The target is a VapC family toxin of a type II toxin-antitoxin system, from an unclassified Methylocystis: MSLVLDSSVALAYCFDEEITPQILATFDRVIDEGIVVPSLWRYEVANVLALAERRGRVTLGFPKIAFDRFEKISIVLDEESDEQAWTTTIRLAALYNLTVYDAAYLELAQRRRLPLATLDAALAQAARVAGVETLI

The starting binder is a nanobody: QVQLVESGGGLVQPGGSLRLSCVDSRSILMFFSVNWYRQAPGKERELVAALRLDESTNYADSVKGRFTISRDNAKNTVYLQMRDLKPEDTAVYYCNLTGLLAGSTTPWGQGTQVTVSS

Folding the sequences together gives this model.
């Protein structure tokens, strides 16, 4: 069974100092079962890695290494997420005091009845209140 | 849980070479930094070589220039190529996914014995 993975969890694998037992357990599941993400996910991952490279946090060329590794995971782009942005997603953002970007993950997980993995405490709390299983 | 298995150890003469292998049955090694450690009798376990996610490497001073860590993602294997072996390299060698998160990583495996003797 797939899961919704927000970019915060995916990026924790890219930075060794951020890896925890929960992150390792979640990634083991990600490799086995794949992920479902909104289209913004790829841009979020790319943006963080590009900034990390520019600022010297990672070596030159690291983003390509990370992208190549992510491409070996089953990544399904949810085609309905964009259609929800101005309806359900913005309402969830208002209801739980989330950014619209964070609410997109909550909307997707709720609509597909999938568990959500996130390191963002506000998103995780909102997911639990909304009846979405959280993995972290 | 992921299980790591070390192999490739043996008895070798000084100046000889060995290549150690670290494999796992879940094919996840390519997604993590991998470290090699060794423990000689009566000594504490020490970091020998590290292969980070960005493919950068780090070596203990005692092995720098003689040991090379690498990975083959197609075989899901991390190697420690040891050249110009010396008696002081005699130890049990272990691989593990992280040293910085020691309480949160895979359990230590059985290791592989390397013995360098004349």
């Amino acid at each position: 069974m797939s899961l919704v993975l927000d970019s915060s969890v995916a990026l924790a694998y890219c930075f060794d100092e951020e890896i925890t037992p929960q992150i390792l357990a979640t990634f083991d599941r990600v490799i086995d079962e794949g992920i479902v993400v909104p289209s913004l996910w790829r841009y979020e991952v790319a943006n963080v890695l590009a900034l990390a490279e520019r600022r010297g946090r990672v070596t030159l060329g690291f983003p390509k290494i990370a992208f190549d590794r992510f491409e070996k995971i089953s990544i399904v782009l949810d085609e309905e997420s964009d259609e929800q942005a101005w309806t359900t997603t913005i309402r969830l953002a208002a209801l739980y005091n989330l950014t619209v970007y964070d609410a997109a993950y909550l909307e997707l997980a709720q609509r597909r009845r999938l568990p959500l993995a996130t390191l963002d405490a506000a998103l995780a709390q909102a997911a639990r209140v909304a009846g979405v299983e959280t993995l972290i | 849980q992921v299980q790591l298995v070390e192999s490739g150890g043996g008895l070798v003469q000084p100046g000889g070479s060995l290549r150690l292998s670290c494999v796992d049955s879940r094919s996840i090694l390519m997604f993590f930094s991998v470290n090699w450690y060794r423990q000689a009798p009566g000594k504490e376990r020490e970091l020998v070589a590290a292969l980070r996610l960005d493919e950068s490497t780090n070596y203990a001073d005692s092995v720098k220039g003689r040991f090379t860590i690498s990975r083959d993602n197609a075989k899901n294997t991390v190697y420690l190529q040891m050249r110009d072996l010396k008696p002081e390299d005699t130890a049990v060698y272990y691989c593990n996914l992280t040293g910085l998160l020691a309480g949160s990583t895979t359990p230590w495996g059985q290791g592989t014995q390397v013995t360098v003797s004349s």

The site is mostly helical. It includes the target's nonpolar or aromatic Y13, C14, F15, I19, P21, L24, F27, I31, F62 and I73, its acidic D16, E17, D28 and D32, its basic R69 and K72, and T20 and T59. Residues are numbered sequentially along each chain, without an antibody numbering scheme, and edits always refer to the binder.

All structures and binding effects here are computed predictions, not measurements. Each mutant is compared with the working design, the best so far. At first that is the starting nanobody, which the modelling cannot place reliably on the target.

## Mutant 1

Does S33D+L53H+L101V improve recognition of the target? No, recognition is predicted to worsen.

The edits add a negative charge to CDR1, put a polar ring in CDR2 and shorten a nonpolar side chain in CDR3. Neither design has a dependable placement, so contacts cannot explain the loss, and no single edit can be blamed.

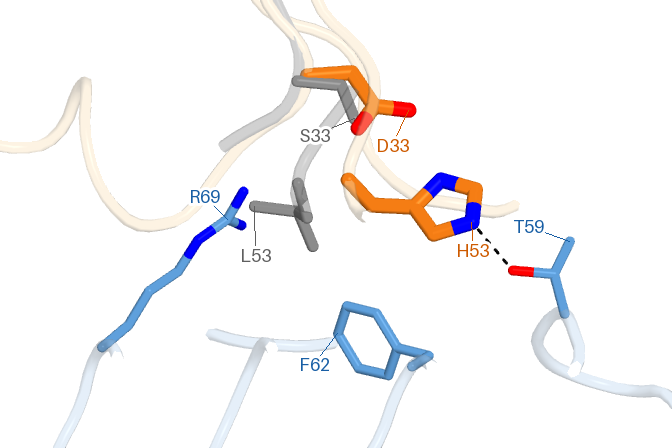
L53H and S33D near target T59, F62 and R69, with the old binder laid onto the new pose; old side chains are gray, new ones orange and target residues blue. Each close-up shows one of several predicted models, with close polar atoms joined by dashes; the description keeps to bonds found in a majority of the models.

## Mutant 2

Is R26Y+F32V+T105F worth synthesizing for tighter binding? No, it is expected to bind worse.

CDR1 trades a positive charge for an aromatic ring at position 26 and loses a ring at 32, while CDR3 gains one at 105. The binding geometry remains uncertain, leaving the cause open.

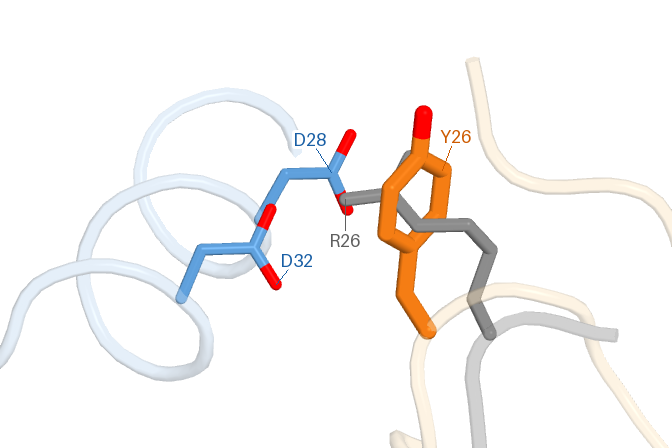
R26Y beside target D28 and D32.

## Mutant 3

True or false: L53R strengthens binding. False; predicted binding is essentially unchanged.

Replacing a nonpolar CDR2 leucine with a long, charged arginine is a substantial chemical change. With neither version convincingly docked, however, the tie says little about what this position prefers.

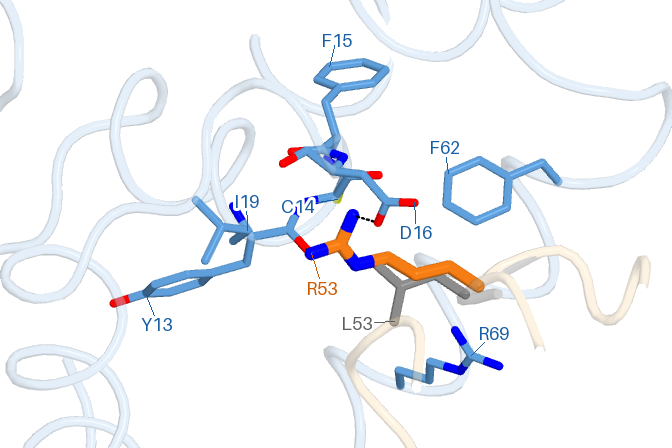
L53R with target Y13, C14, F15, D16, I19, F62 and R69.

## Mutant 4

How does F31M change binding? It leaves computed binding about as it is.

Methionine keeps this CDR1 position hydrophobic but replaces a rigid ring with a flexible chain. There are still no trustworthy contacts to compare, and the phenylalanine stays.

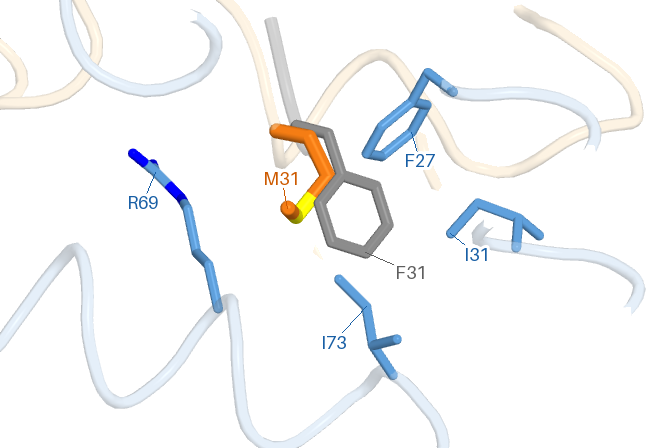
F31M with target F27, I31, R69 and I73.

## Mutant 5

Does R26Y sacrifice binding strength? Yes, the prediction is that strength is lost.

This isolates an edit from mutant 2 and shows that it is unfavorable by itself. Losing a positive charge from CDR1 could matter against a site with several acidic residues, but without a settled pose that is only a guess.

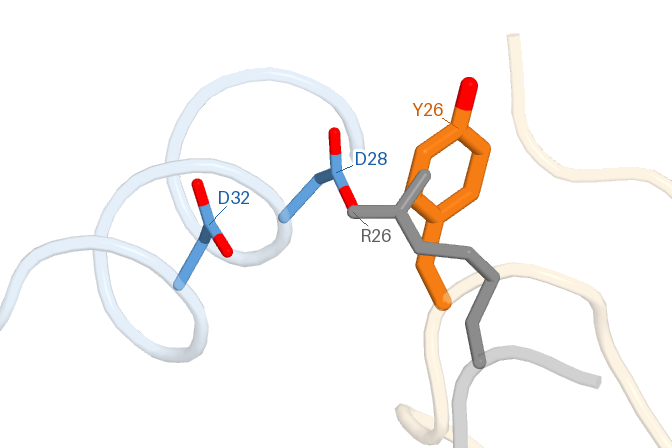
R26Y, this time alone, near target D28 and D32.

## Mutant 6

Does L53I improve recognition of the target? No; modelled recognition is about the same.

This mutant does have an interpretable pose. Its CDR2 residue I53 rests against target C14, F62 and R69 and makes a backbone hydrogen bond to R69. A nonpolar side chain seems suited to that surface, but isoleucine offers no clear advantage over leucine, so the starting nanobody remains the working design.

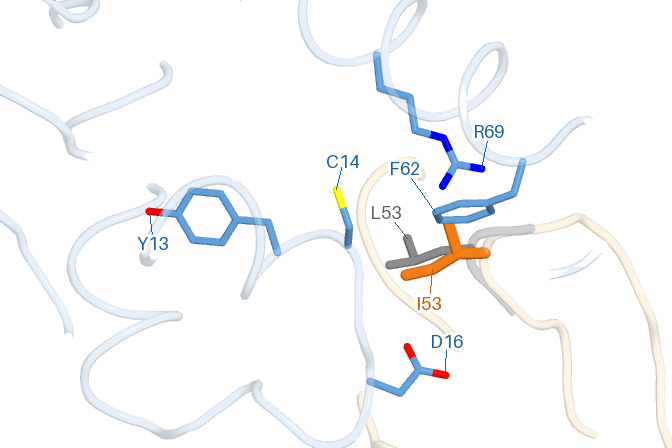
L53I among target Y13, C14, D16, F62 and R69.

## Mutant 7

Is S104G worth synthesizing for tighter binding? Yes, likely so: predicted binding improves.

The binder now has a defined placement, yet G104 in CDR3 makes no lasting contact with the target, so the benefit is probably indirect. Glycine allows backbone angles that are difficult for serine and may let the loop adopt a more suitable shape. S104G enters the working design.

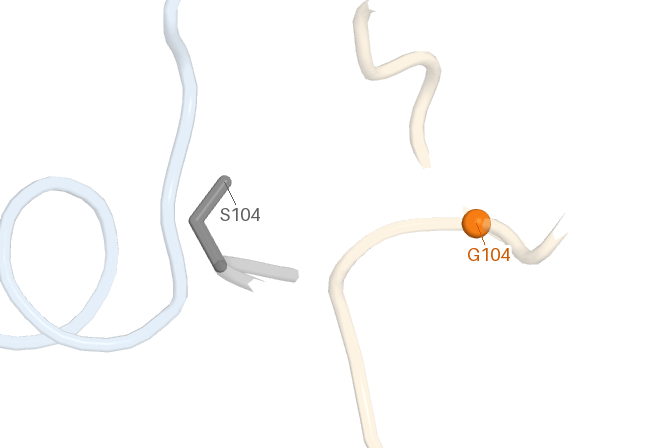
S104G, with the old binder laid onto the new pose and no target residue close enough to draw.

## Mutant 8

True or false: T98G+L100Y strengthens binding. True, and the predicted gain is large.

In CDR3, T98 lies against target D16, while L100 only grazes target D16 and E17. After the edits, G98 just brushes D16 and I19, but Y100 forms backbone-to-backbone hydrogen bonds with those residues and packs against target E17 and T20. The binder's unchanged T105 also settles onto target T20, P21 and L24.

Removing the side chain at 98 may let the loop approach closely enough to pair backbones, with tyrosine supplying a broad packing surface. Neither edit is tested alone, so the credit belongs to the pair. Both are carried forward.

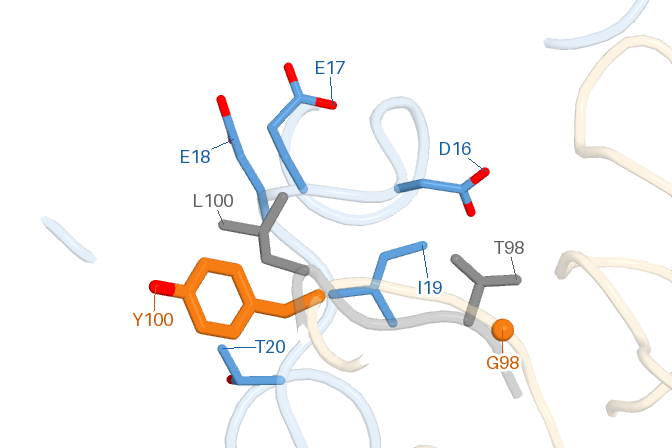
L100Y and T98G along target D16, E17, E18, I19 and T20.

## Mutant 9

How does F32L change binding? It severely erodes predicted binding.

The binder's F32, in CDR1, nestles among target Y13, I19, L24 and F27. Leucine retains only the contact with F27, and binder T105 loses its hold on target T20 and L24. Being hydrophobic is apparently not enough here: the size and flat shape of the ring seem necessary to fill the space.

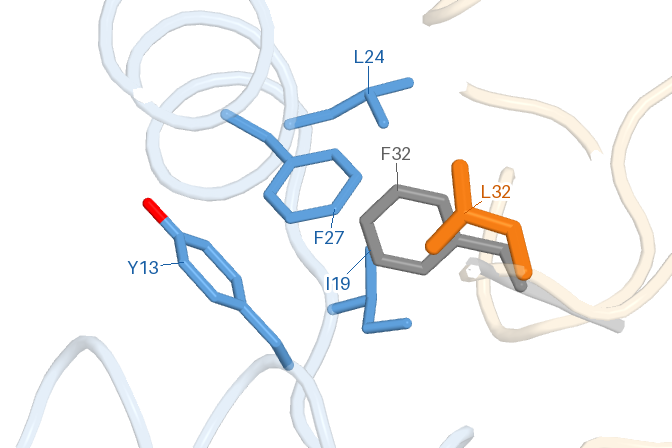
F32L among target Y13, I19, L24 and F27.

## Mutant 10

Does L101K sacrifice binding strength? Yes, a great deal of it in the prediction.

L101 in CDR3 has no persistent target contact, and K101 merely skims target L24. The larger changes occur elsewhere. Binder F32 loses target Y13, binder L53 loses target F62, and binder D54 loses its hydrogen bond to target T59.

New contacts appear, from binder L53, D54 and Y100 to target D16, F62 and L24 respectively, but evidently do not compensate. A charge at 101 may disturb how CDR3 sits, and with it the wider interface.

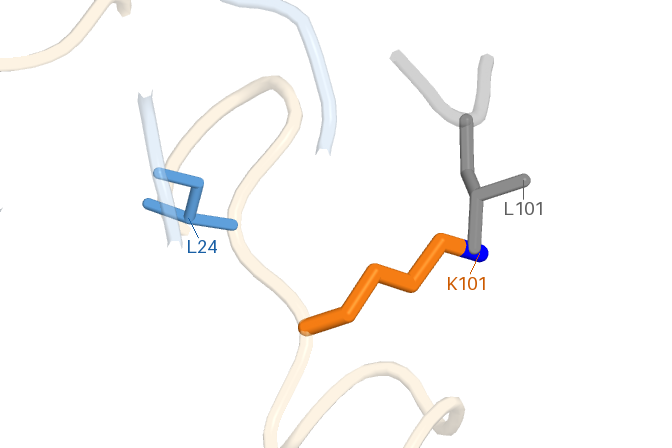
L101K near target L24, with the old binder laid onto the new pose.

## Mutant 11

Does R26K improve recognition of the target? No; computed recognition hardly changes.

In CDR1, R26 leans on target D28, whereas K26 lies against target D32 and forms a salt bridge with it. Meanwhile, binder T105 loses contact with target T20. Either positive side chain appears to suit this acidic patch, and a new salt bridge does not guarantee a net gain. The working design keeps R26.

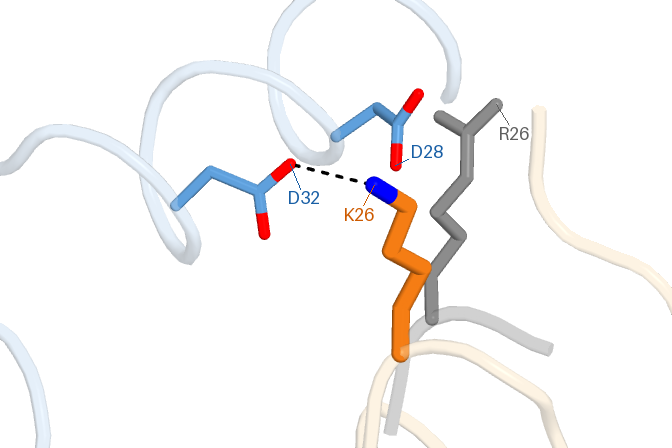
R26K beside target D28 and D32.

## Mutant 12

Is R52F+L101K worth synthesizing for tighter binding? No, it is predicted to bind far worse.

Neither R52 in CDR2 nor L101 in CDR3 consistently touches the target. F52 makes only glancing contact with target D16, K101 finds no steady partner, and binder Y100 comes away from target E17. L101K alone already causes a large predicted loss, so this mutant reveals little about R52F.

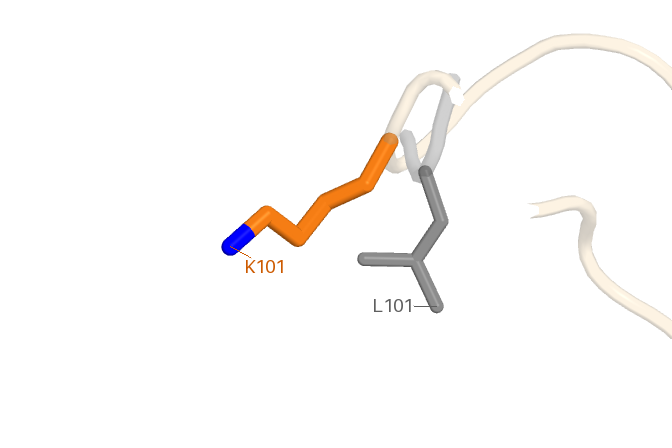
L101K, with no target residue near enough to draw.

## Mutant 13

True or false: L53V+Y100I+T105L strengthens binding. False; modelled binding gets weaker.

In CDR2, L53 covers target C14, F15, D16 and F62. The shorter valine packs only against F62, though the backbone hydrogen bond to target R69 survives. In CDR3, I100 keeps tyrosine's contacts with target D16 and E17 but loses the backbone pairing with I19 and the packing on T20. L105 reaches target I19 but gives up L24.

Binder R52 gains a salt bridge to target D16, and binder D54 meets target F62. The reduced coverage at 53 and 100 plausibly outweighs these gains, although the edits cannot be judged separately.

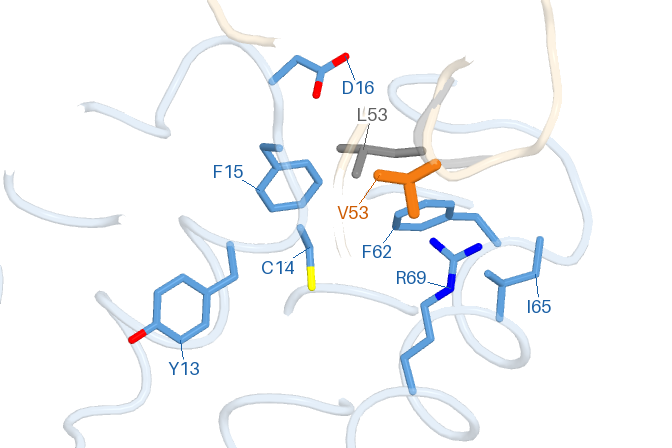
L53V with target Y13, C14, F15, D16, F62, I65 and R69.

## Mutant 14

How does R26K+I28F+M30L change binding? It boosts predicted binding.

All these edits lie in CDR1. Where R26 simply rests on target D28, K26 forms salt bridges with both D28 and D32. Binder I28 touches only target F27, while the larger F28 spreads across target L24, F27 and D28. Binder M30 scarcely reaches target R69, whereas L30 makes a backbone hydrogen bond to it and packs against target K72.

R26K alone is about neutral, which suggests that the gain needs I28F, M30L or the combination. All three join the working design.

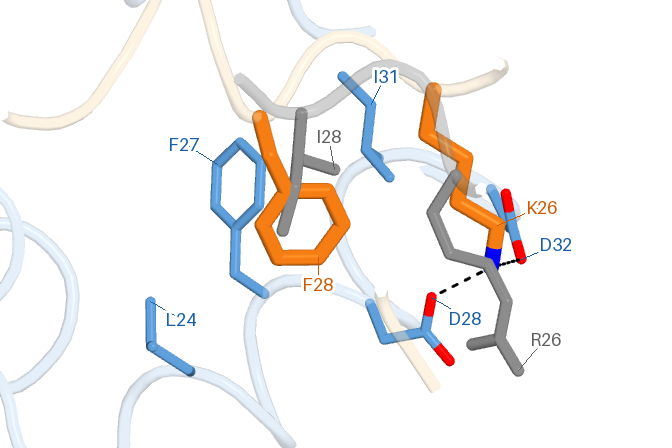
R26K and I28F against target L24, F27, D28, I31 and D32.

## Mutant 15

Does L101K sacrifice binding strength in the updated working design? Yes, the computed loss is large.

Here L101 in CDR3 packs against target P21. Lysine makes only faint contact with target I19 and P21, and binder T105 loses target P21 and L24. This nonpolar surface offers little to a charged group. Since lysine is also unfavorable when L101 has no steady contact, disruption of the loop is a likelier common cause than the loss of P21 alone.

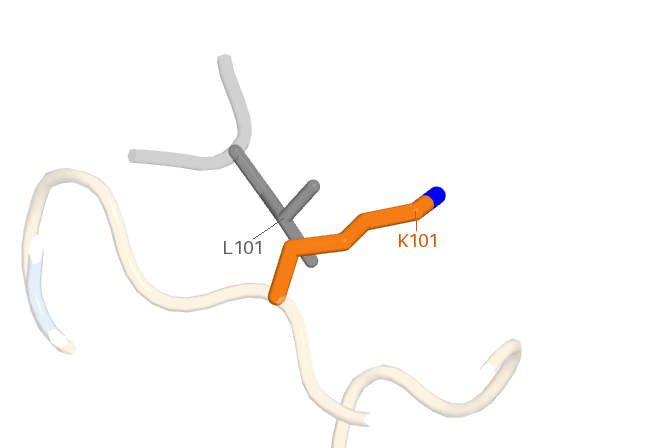
L101K, with the old binder laid onto the new pose and no target residue within drawing range.

## Mutant 16

Does K26R+G98Q improve recognition of the target? No, predicted recognition is much worse.

In CDR1, R26 keeps the salt bridge to target D32 but not the one to D28. In CDR3, Q98 loses even glycine's light contact with target D16 and I19. Binder Q1 loses its backbone hydrogen bond to target D28, binder F28 leaves target L24, and binder F32 leaves target Y13, while binder D54 gains target F62.

Arginine and lysine perform similarly in mutant 11, so suspicion falls on glutamine crowding the loop at 98. G98Q is not tested alone, however.

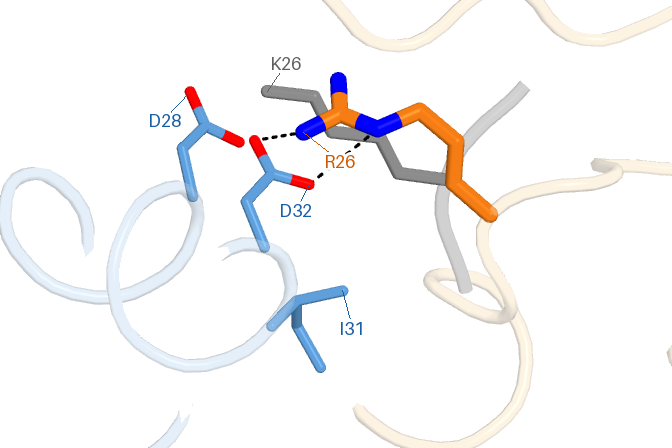
K26R near target D28, I31 and D32.

## What the predictions favor

The best design is mutant 14, carrying R26K+I28F+M30L+T98G+L100Y+S104G: QVQLVESGGGLVQPGGSLRLSCVDSKSFLLFFSVNWYRQAPGKERELVAALRLDESTNYADSVKGRFTISRDNAKNTVYLQMRDLKPEDTAVYYCNLGGYLAGGTTPWGQGTQVTVSS

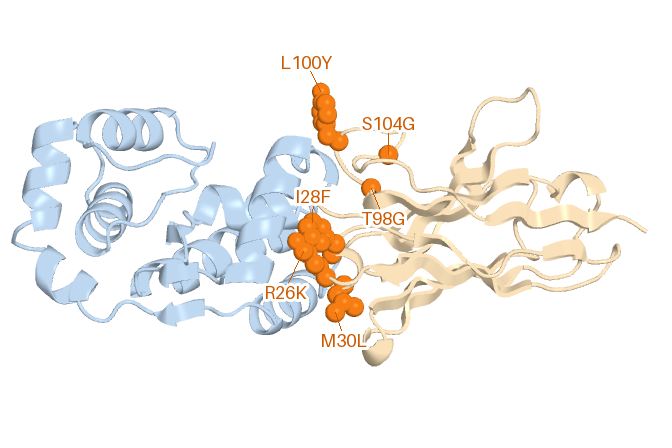
The whole final complex, with the target pale blue, the binder pale orange and side chains that differ from the start as orange spheres.

This design is predicted to bind far better than the starting nanobody, with a confidently modelled interface.

In CDR1, the predictions favor aromatic rings on the target's hydrophobic surface. Binder F32, set among target Y13, I19, L24 and F27, has the clearest support. Binder F28 extends the packing on L24 and F27, and binder F31 covers target F27, I31, R69 and I73. Beside them, binder L30 reaches target R69 and K72, and binder S33 hydrogen-bonds to target D16. Position 26 suits a positive side chain facing target D28 and D32.

In CDR2, the nonpolar L53 covers target C14, F15, D16 and F62, although the evidence that it must be leucine is limited. Binder D54 hydrogen-bonds to target T59, and binder E55 forms a salt bridge with target R69. The framework's R71 also lies near that arginine, a possible repulsion that remains untested.

In CDR3, the favored combination has glycines at 98 and 104, with Y100 pairing its backbone with target D16 and I19. Binder L97, L101 and T105 together cover target T20, P21 and L24.

The predictions argue against lysine at 101, leucine at 32 and tyrosine at 26. Less certainly, because those edits come in groups, they also disfavor a bulky residue at 98 and smaller side chains at 53 and 100.